Editing a minibinder against an antibiotic biosynthesis monooxygenase, one question at a time

The target is an antibiotic biosynthesis monooxygenase from a Hydrogenedentes bacterium, and the binder is a 63-residue minibinder.

Target sequence: MISVIAKIPLQEGKADEFTEAFKEVAKGVATEEGNFLYSLNFSKKEPDLAVIMERYQDKEALGVHSESDHYKAFGPRIKDLVAGPPEVVIMKEIIVA
Starting binder sequence: MSDEELDELKRRFERRLEEREDPDPRLAGYALQILEIAASAFGVSPEEAFRTGFNAYEQIKDV

Modelled complex:
Amino acid sequence: MISVIAKIPLQEGKADEFTEAFKEVAKGVATEEGNFLYSLNFSKKEPDLAVIMERYQDKEALGVHSESDHYKAFGPRIKDLVAGPPEVVIMKEIIVA
Amino acid sequence: MSDEELDELKRRFERRLEEREDPDPRLAGYALQILEIAASAFGVSPEEAFRTGFNAYEQIKDV
Repeated sequence: MISVIAKIPLQEGKADEFTEAFKEVAKGVATEEGNFLYSLNFSKKEPDLAVIMERYQDKEALGVHSESDHYKAFGPRIKDLVAGPPEVVIMKEIIVA
Repeated sequence: MSDEELDELKRRFERRLEEREDPDPRLAGYALQILEIAASAFGVSPEEAFRTGFNAYEQIKDV
């Protein structure tokens, strides 16, 4: 399986708007048979750093996600909320407990 | 960045992916959206946006 961590720096005070956009894309992701996790996370120390955690069965499932209408709609919804370049780490899951 | 500048950056990105020995166009969309998000941020250069998207694509190929 494939794990993704996406860290998206947001403009100050934009976390709620980002969360609303995320709720919409997450509804679409829930229909993807190959997705096993799609969560939005904030820490108290970094309230403007959105962290999305994702899990996919394989590269095909990631491809289905990337071509989906809900994923394509997500970018435009968040473009005006972002404060810097996303940090994206994509990894193969070796061991899951 | 203007719409024309973003369109040219995306075309350059697509050409760079096509020049790879083993391109995967199904995954190009993921990397392109990351590039677009980076490009929308204040103070992010075209080169930085390109690298952000390309690094994501490279990581997909490595798994």

Every structure and every effect described here was computed from models; nothing was measured in an experiment.

1. True or false: Y30G together with A41W makes the starting design a weaker binder of the target. In the binder, Tyr30 sits in helix 2 and packs against the target's Leu62, His65, Ser66 and Tyr71. Ala41 lies in the loop after that helix, against the target's Val82, Ala83 and Gly84.

Prediction: True, and by a large margin. The model no longer finds a placement it trusts for either new residue. A likely reason is size at both positions: glycine has no side chain to replace the tyrosine ring, and tryptophan is far bulkier than the alanine it replaces. The pair can't be separated here. The starting design remains the current lead.

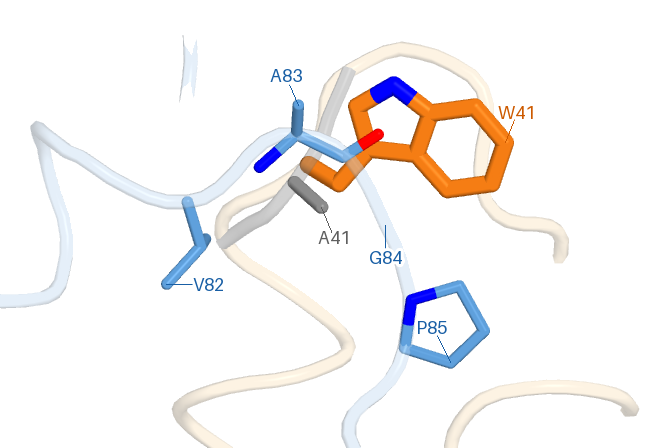
Close-up of A41W, with the old side chain in gray, the new one in orange and the target's Val82, Ala83, Gly84 and Pro85 in blue. In every panel, a dashed line is a polar contact in that particular model; the discussion ignores those that don't recur across predictions.

2. Explain whether the variant with Q33F and I37L gains or loses affinity for the target compared with the current lead. Both positions are in helix 2. Gln33 hydrogen-bonds to the target's Tyr71, including its backbone, and packs on Tyr71 and Gly75. Ile37 packs on the target's Ile78, Val82 and Pro86.

Prediction: It gains affinity. Phe33 gives up the hydrogen bonds but still packs on Tyr71 and Gly75, while Leu37 keeps its old neighbors and adds the target's Ile8 and Lys79. The probable reason is that this patch is largely nonpolar and aromatic, so greasy side chains suit it. Which swap matters more is unknown. This variant becomes the current lead.

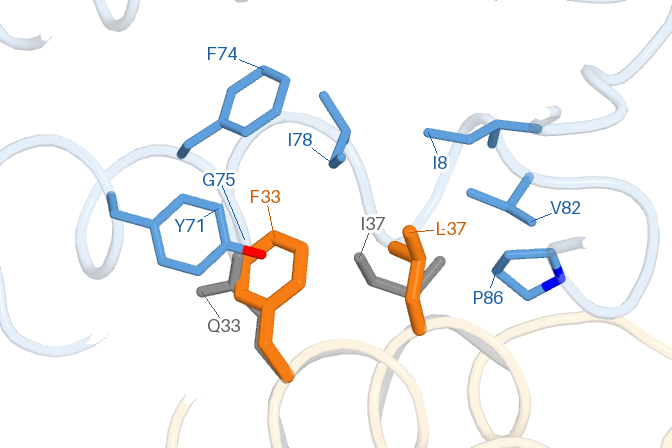
Close-up of Q33F and I37L beside the target's Ile8, Tyr71, Phe74, Gly75, Ile78, Val82 and Pro86.

3. How would binding to the target shift if the binder took on L6I and E36P? Leu6 is in helix 1 and Glu36 is in the middle of helix 2. Neither has a lasting contact with the target.

Prediction: It would probably weaken, and severely. The new residues don't touch the target either, but contacts elsewhere in helix 2 disappear: Arg26 no longer packs on the target's Gly63 and Glu67, nor Ile34 on its Pro86. Proline tends to disrupt a helix when placed inside one, so E36P is the likelier culprit, though L6I came with it. The current lead stays.

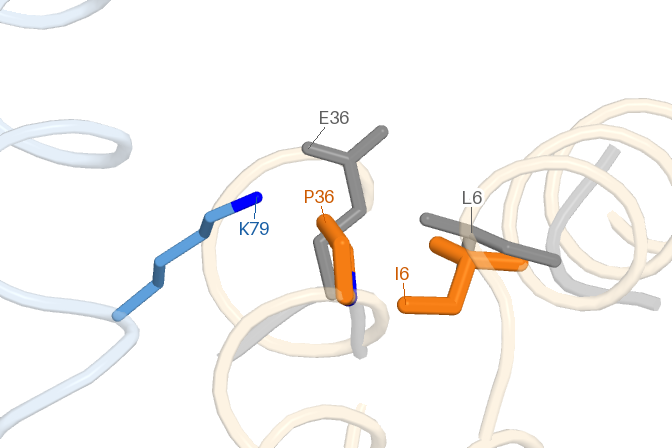
Close-up of L6I and E36P, with the target's Lys79 drawn.

4. Is Y30F plus L37I a gain-of-affinity combination? In the current lead, Tyr30 hydrogen-bonds to the target's Glu54 and packs on its Leu62, His65, Ser66 and Tyr71. Leu37 packs on the target's Ile8, Ile78, Lys79, Val82 and Pro86.

Prediction: No, affinity is essentially unchanged. Phe30 loses the hydrogen bond and His65 but picks up the target's Val88. Ile37 drops Ile8 and Lys79 and reaches Gly75. Both swaps are conservative in size and greasiness, which probably explains the small effect. With no improvement, the current lead keeps Tyr30 and Leu37.

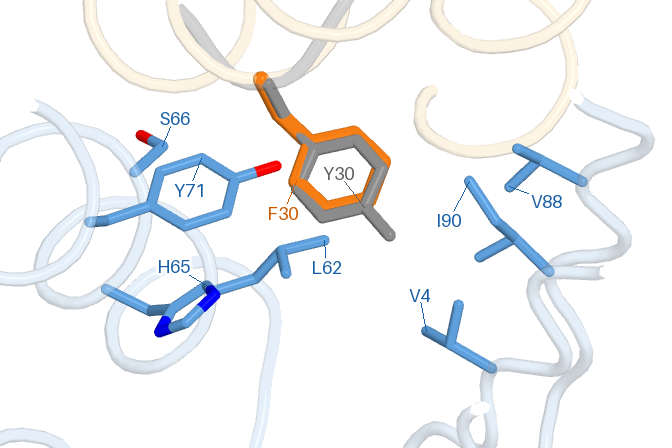
Close-up of Y30F beside the target's Val4, Leu62, His65, Ser66, Tyr71, Val88 and Ile90.

5. Is binding to the target worse or better with L37M and I60Y? Leu37 has the contacts just described. Ile60, in helix 3, packs on the target's Leu62 and Ile90, and its backbone hydrogen-bonds to the target's Lys59.

Prediction: Worse. Met37 keeps most of its neighbors, losing Lys79. Tyr60 now hydrogen-bonds to the backbone of the target's Lys59 and Gly63 but no longer packs on Ile90, and the binder's Tyr30 loses its contacts with Glu54 and Leu62. The larger, more polar tyrosine may push its surroundings out of place, though L37M could share the blame. The current lead is unchanged.

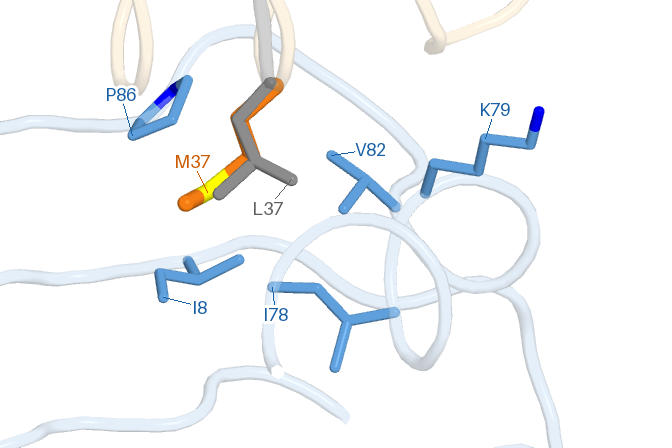
Close-up of L37M beside the target's Ile8, Ile78, Lys79, Val82 and Pro86.

6. In terms of binding, is the variant with Y30W and A38Y an improvement or a regression over the current lead? Tyr30 lies among the target's Glu54, Leu62, His65, Ser66 and Tyr71. Ala38, also in helix 2, rests on the target's Pro85.

Prediction: A regression, and a large one. The modelled complex is too uncertain to assign contacts to either new side chain. Both swaps add bulk, so crowding is a reasonable guess, but the pair doesn't show which one does the damage. The current lead stands.

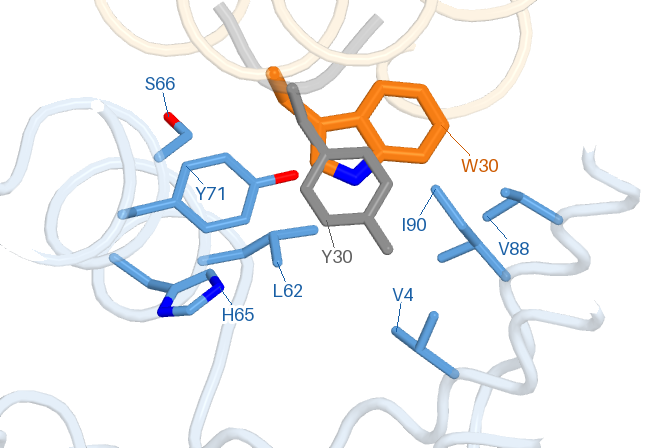
Close-up of Y30W beside the target's Val4, Leu62, His65, Ser66, Tyr71, Val88 and Ile90.

7. True or false: L37M with A38L makes the current lead a weaker binder of the target. These neighbors in helix 2 pack on different parts of the target: Leu37 on Ile8, Ile78, Lys79, Val82 and Pro86, and Ala38 on Pro85.

Prediction: True, much weaker. Again no reliable placement emerges. L37M also appeared in trial 5, where the loss was smaller, so A38L is the stronger suspect here. Leucine is much larger than alanine, and there may be no room for it beside Pro85. The current lead carries on.

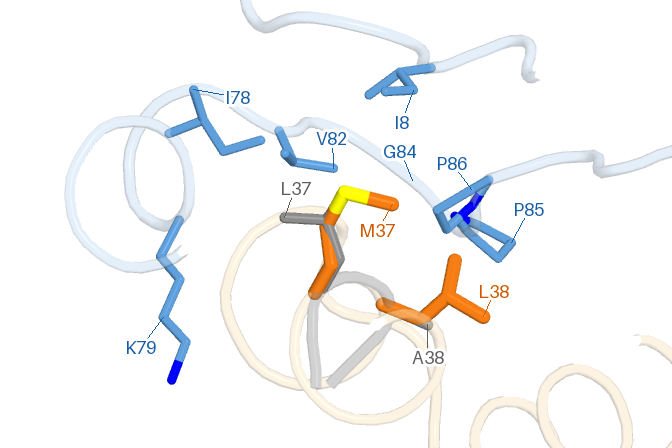
Close-up of L37M and A38L, with the variant laid onto the earlier design's pose, beside the target's Ile8, Ile78, Lys79, Val82, Gly84, Pro85 and Pro86.

8. Explain whether the variant with L37Y and V63Y gains or loses affinity for the target compared with the current lead. Leu37 occupies the greasy patch around the target's Ile78 and Pro86. Val63, at the binder's tail end, packs on the target's Ile2, Ile90 and Met91.

Prediction: It loses a great deal of affinity. The model can't settle on how this variant sits. Tyrosine is bulkier and more polar than either residue it replaces, which may suit neither spot, but the two effects can't be told apart. The current lead is kept.

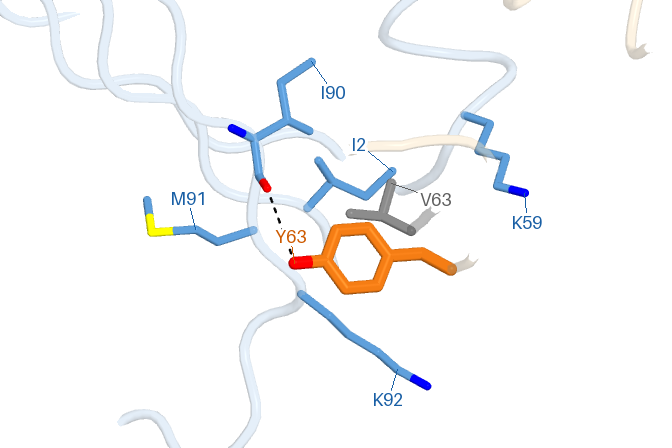
Close-up of V63Y beside the target's Ile2, Lys59, Ile90, Met91 and Lys92.

9. How would binding to the target shift if the binder took on A38I and I60V? Ala38 touches the target's Pro85 from helix 2. Ile60 packs on the target's Leu62 and Ile90 from helix 3, with a backbone hydrogen bond to Lys59.

Prediction: It would likely weaken, and sharply. Neither residue ends up in a position that can be trusted. I60V is a mild trim, whereas A38I puts a branched, bulky side chain where a small one sat, so A38I looks the more probable cause. The current lead remains.

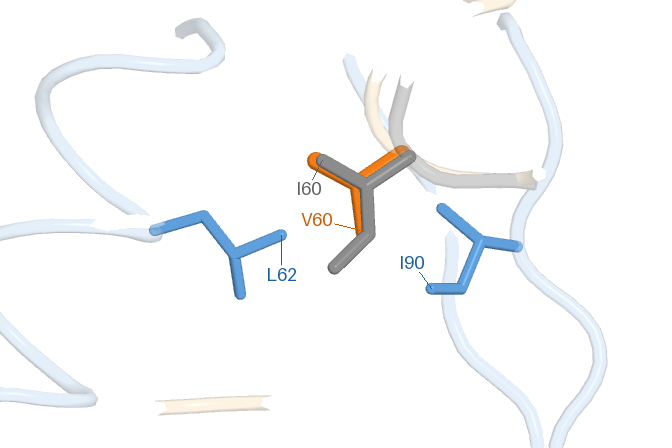
Close-up of I60V beside the target's Leu62 and Ile90.

10. Is Y30F plus I60K a gain-of-affinity combination? Tyr30 hydrogen-bonds to the target's Glu54 and packs on Leu62, His65, Ser66 and Tyr71. Ile60 packs on the target's Leu62 and Ile90.

Prediction: No, it reduces affinity greatly, and the pose is lost. Y30F was close to neutral in trial 4 alongside L37I, so I60K is the likelier problem. It swaps a greasy side chain for a positively charged one, next to greasy target residues and close to the target's own Lys59. The current lead does not change.

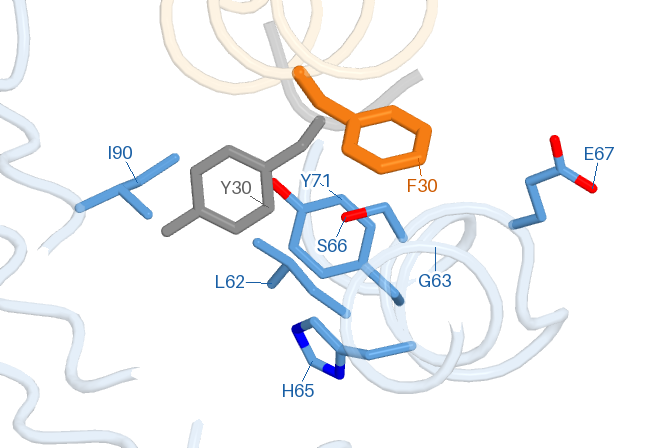
Close-up of Y30F beside the target's Leu62, Gly63, His65, Ser66, Glu67, Tyr71 and Ile90.

11. Is binding to the target worse or better with Y30H and A56G? Tyr30 has the contacts given above. Ala56, in helix 3, only grazes the target's Ile90.

Prediction: Much worse. His30 makes only glancing contact with the target's Leu62, Ser66, Tyr71, Val88 and Ile90, and Gly56 is as marginal as the alanine was. The binder's Arg26, Leu27 and Ile34 each lose a contact too. Histidine is smaller and more polar than tyrosine, which probably fits this greasy pocket less well, while glycine may loosen helix 3. The current lead holds.

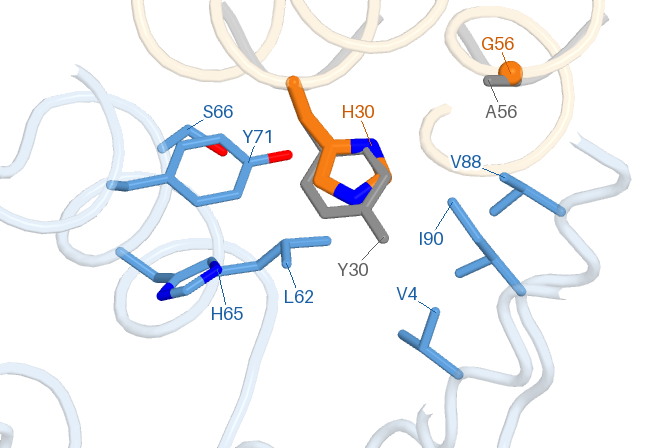
Close-up of Y30H and A56G beside the target's Val4, Leu62, His65, Ser66, Tyr71, Val88 and Ile90.

12. In terms of binding, is the variant with R26G and K61I an improvement or a regression over the current lead? Arg26, early in helix 2, forms a salt bridge with the target's Glu67, packs on Gly63 and Glu67, and has a backbone hydrogen bond to Ser66. Lys61, in helix 3, has a backbone hydrogen bond to the target's Lys59.

Prediction: An improvement. Gly26 merely brushes the target's Gly63, Ser66 and Glu67, while Ile61 keeps the same backbone hydrogen bond. Nearby, the binder's Val63 now also packs on Lys59. These contacts don't explain the gain, since a salt bridge has gone, but they do suggest that Arg26 is dispensable in this pairing. This variant becomes the current lead.

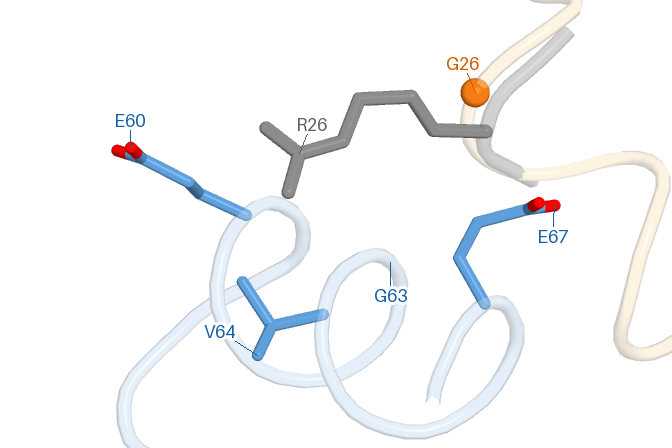
Close-up of R26G beside the target's Glu60, Gly63, Val64 and Glu67.

13. True or false: Y30F with V63A makes the current lead a weaker binder of the target. Tyr30 now hydrogen-bonds to the target's Glu54 and packs on Leu62, His65 and Tyr71. Val63 packs on the target's Ile2, Lys59, Ile90, Met91 and Lys92.

Prediction: True, it becomes weaker. Phe30 is still well packed, on the target's Leu62, Tyr71, Val88 and Ile90. Ala63 keeps no packing at all, only a backbone hydrogen bond to Lys59. The shorter side chain at 63 is therefore the likelier cause, though not an isolated one. The current lead stays.

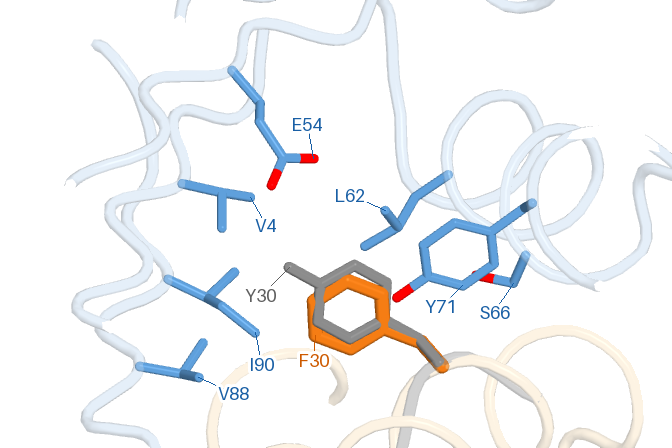
Close-up of Y30F beside the target's Val4, Glu54, Leu62, Ser66, Tyr71, Val88 and Ile90.

14. Explain whether the variant with G29S and V63A gains or loses affinity for the target compared with the current lead. Gly29, in helix 2, brushes the target's Ser66 and Glu67. Val63 packs broadly on the target's Ile2, Lys59, Ile90, Met91 and Lys92.

Prediction: It loses affinity. Ser29 gains packing on Ser66 and a hydrogen bond to Glu67, yet Ala63 again loses all its packing, and the binder's Tyr30 loses contact with Glu54 and His65. As in trial 13, the missing bulk at 63 is the probable reason, though G29S may contribute. The current lead is retained.

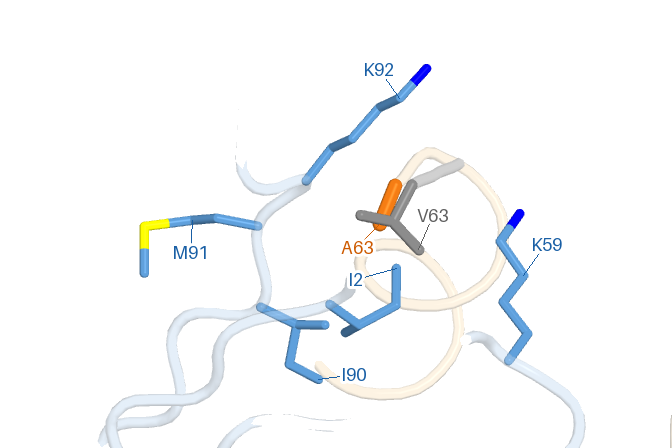
Close-up of V63A beside the target's Ile2, Lys59, Ile90, Met91 and Lys92.

15. How would binding to the target shift if the binder took on P25V and I60Q? Pro25, at the start of helix 2, just reaches the target's Glu67. Ile60 packs on the target's Leu62 and Ile90.

Prediction: It would probably weaken by a large amount, with no dependable pose. Glutamine is polar where isoleucine met greasy neighbors, so I60Q is the more natural suspect, but P25V was never tried apart from it. The current lead is unaltered.

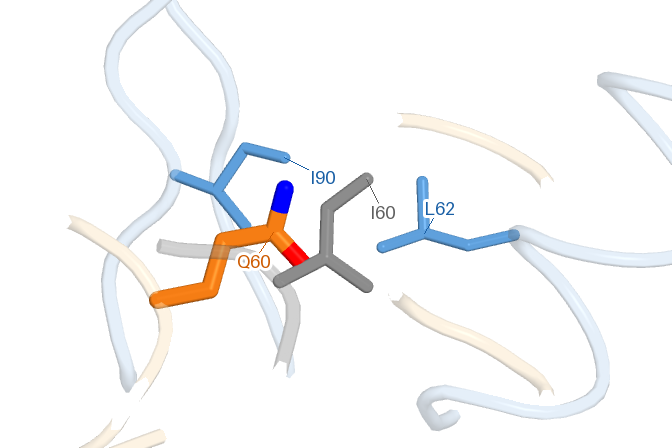
Close-up of I60Q beside the target's Leu62 and Ile90.

16. Is F33T plus L37I a gain-of-affinity combination? Phe33 packs on the target's Tyr71, Phe74, Gly75 and Ile78. Leu37 now packs on Ile78 and Pro86.

Prediction: No, it reduces affinity. Thr33 touches only Tyr71, while Ile37 keeps its contacts and adds the target's Val82. L37I was part of a near-neutral pair in trial 4, so the loss probably comes mostly from replacing a large aromatic ring with a small, partly polar side chain. The current lead keeps Phe33 and Leu37.

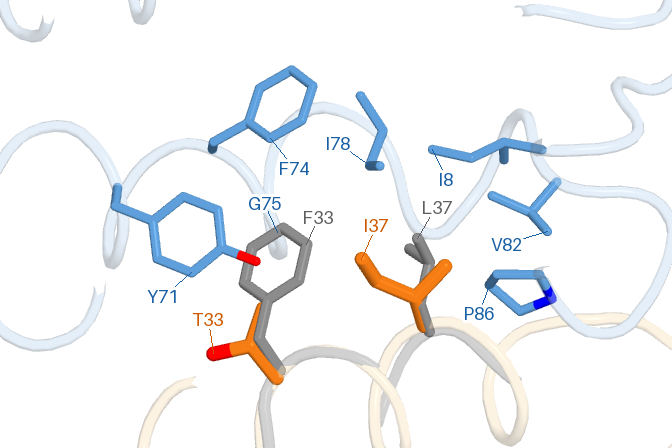
Close-up of F33T and L37I beside the target's Ile8, Tyr71, Phe74, Gly75, Ile78, Val82 and Pro86.

17. Is binding to the target worse or better with L27H and F42P? Leu27, in helix 2, packs on the target's Lys59. Phe42, in the loop after helix 2, makes only slight contact with the target's Ala83.

Prediction: Better. His27 has no steady contact in this model, but Pro42 packs on Ala83 and the binder's Tyr30 gains the target's Val88. Ser40 loses its hydrogen bond to the backbone of Lys79. With gains and losses this mixed, the contacts don't clearly explain the result, and neither swap can be credited alone. This variant becomes the current lead.

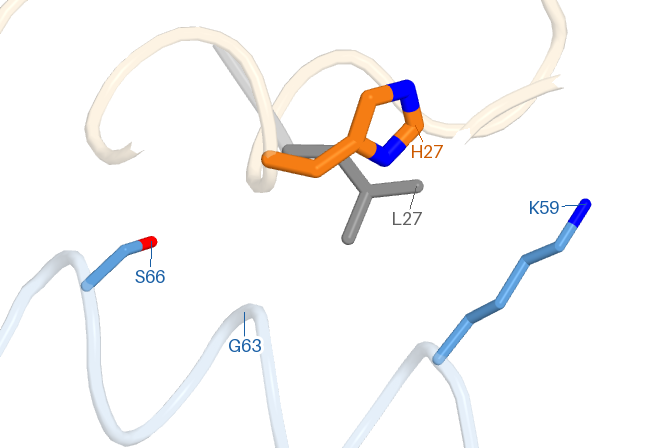
Close-up of L27H beside the target's Lys59, Gly63 and Ser66.

18. In terms of binding, is the variant with Y30W and P42V an improvement or a regression over the current lead? Tyr30 packs on the target's Leu62, Tyr71 and Val88. Pro42 packs on Ala83.

Prediction: A regression, and a big one. Oddly, Trp30 looks well connected, packing on the target's Ser66, Tyr71, Val88 and Ile90 and hydrogen-bonding to Tyr71. Val42 barely meets Ala83, yet other loop contacts increase. The contacts don't account for so large a drop; strain from the bigger ring is possible but not shown. The current lead stays in place.

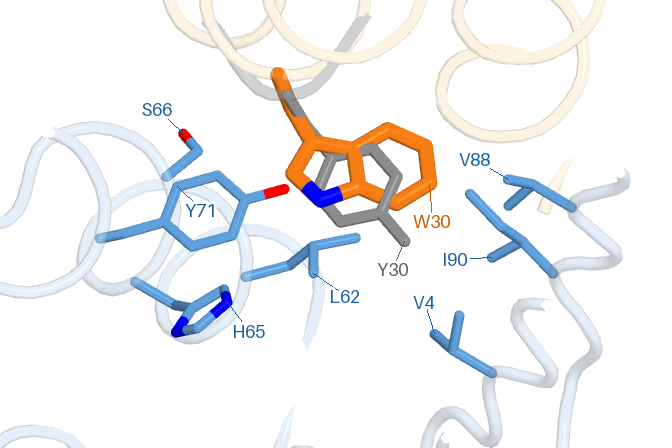
Close-up of Y30W beside the target's Val4, Leu62, His65, Ser66, Tyr71, Val88 and Ile90.

19. True or false: G29A with Y30F makes the current lead a weaker binder of the target. Gly29 only skims the target's Ser66 and Glu67, and Tyr30 packs on Leu62, Tyr71 and Val88.

Prediction: False, it becomes a stronger binder. Ala29 packs on Ser66, and Phe30 keeps its neighbors while adding Ser66. Ile60 also gains packing on Lys59, though Val63 loses it and the binder's Asp24 now sits near the like-charged Glu67. Small, greasy additions probably suit this surface. Y30F brought no gain in its earlier pairings, so G29A may matter, but it wasn't tested alone. This variant becomes the current lead.

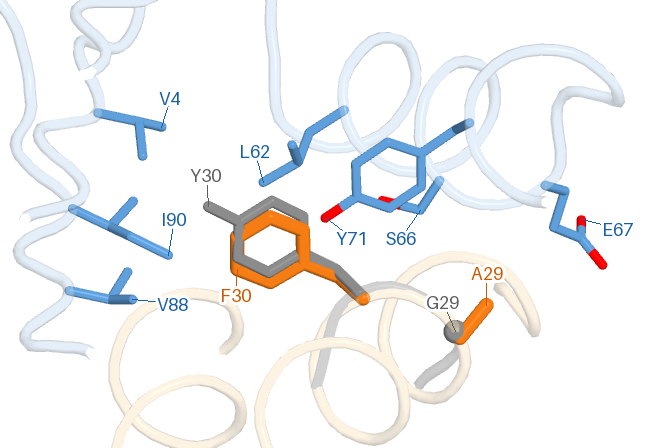
Close-up of G29A and Y30F beside the target's Val4, Leu62, Ser66, Glu67, Tyr71, Val88 and Ile90.

The trial 19 variant is the overall best, and it is predicted to bind far better than the starting design.

Final binder sequence: MSDEELDELKRRFERRLEEREDPDPGHAAFALFILELAASAPGVSPEEAFRTGFNAYEQIIDV

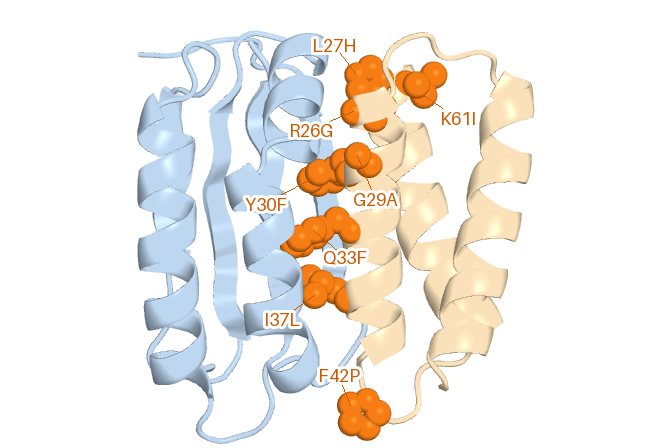
The whole final complex, with the target in pale blue, the binder in pale orange and the side chains that differ from the start shown as orange spheres.

What this target wants from a binder

The predictions favor a greasy helix 2 backed by the end of helix 3. Position 30 wants a ring of the right size against the target's Leu62, Tyr71 and Val88: phenylalanine or tyrosine serves, while every variant with tryptophan, histidine or glycine there fell far behind, always alongside a second swap. Position 33 favors phenylalanine against Tyr71, Phe74 and Gly75, and threonine looks too small. Position 37 favors leucine near Ile78 and Pro86; isoleucine seems tolerable, methionine and tyrosine less promising.

Small residues belong where the binder meets the loop at Val82 to Pro85. Alanine at 38 and 41 is the safe choice, since every pair that enlarged either one did far worse.

In helix 3, position 60 favors isoleucine against Leu62 and Ile90; no pair that replaced it did well. Position 63 favors valine, with alanine apparently too short and tyrosine probably too large. Gln59, never varied, hydrogen-bonds to the backbone of the target's Val88 and Ile90 and is worth keeping.

Avoid proline in the middle of helix 2, and don't assume that a salt bridge or a longer set of contacts means better binding: losing Arg26's salt bridge accompanied a gain, and a well-connected Trp30 accompanied a large loss. Because the swaps came in pairs, these are leanings to test one at a time, not settled rules.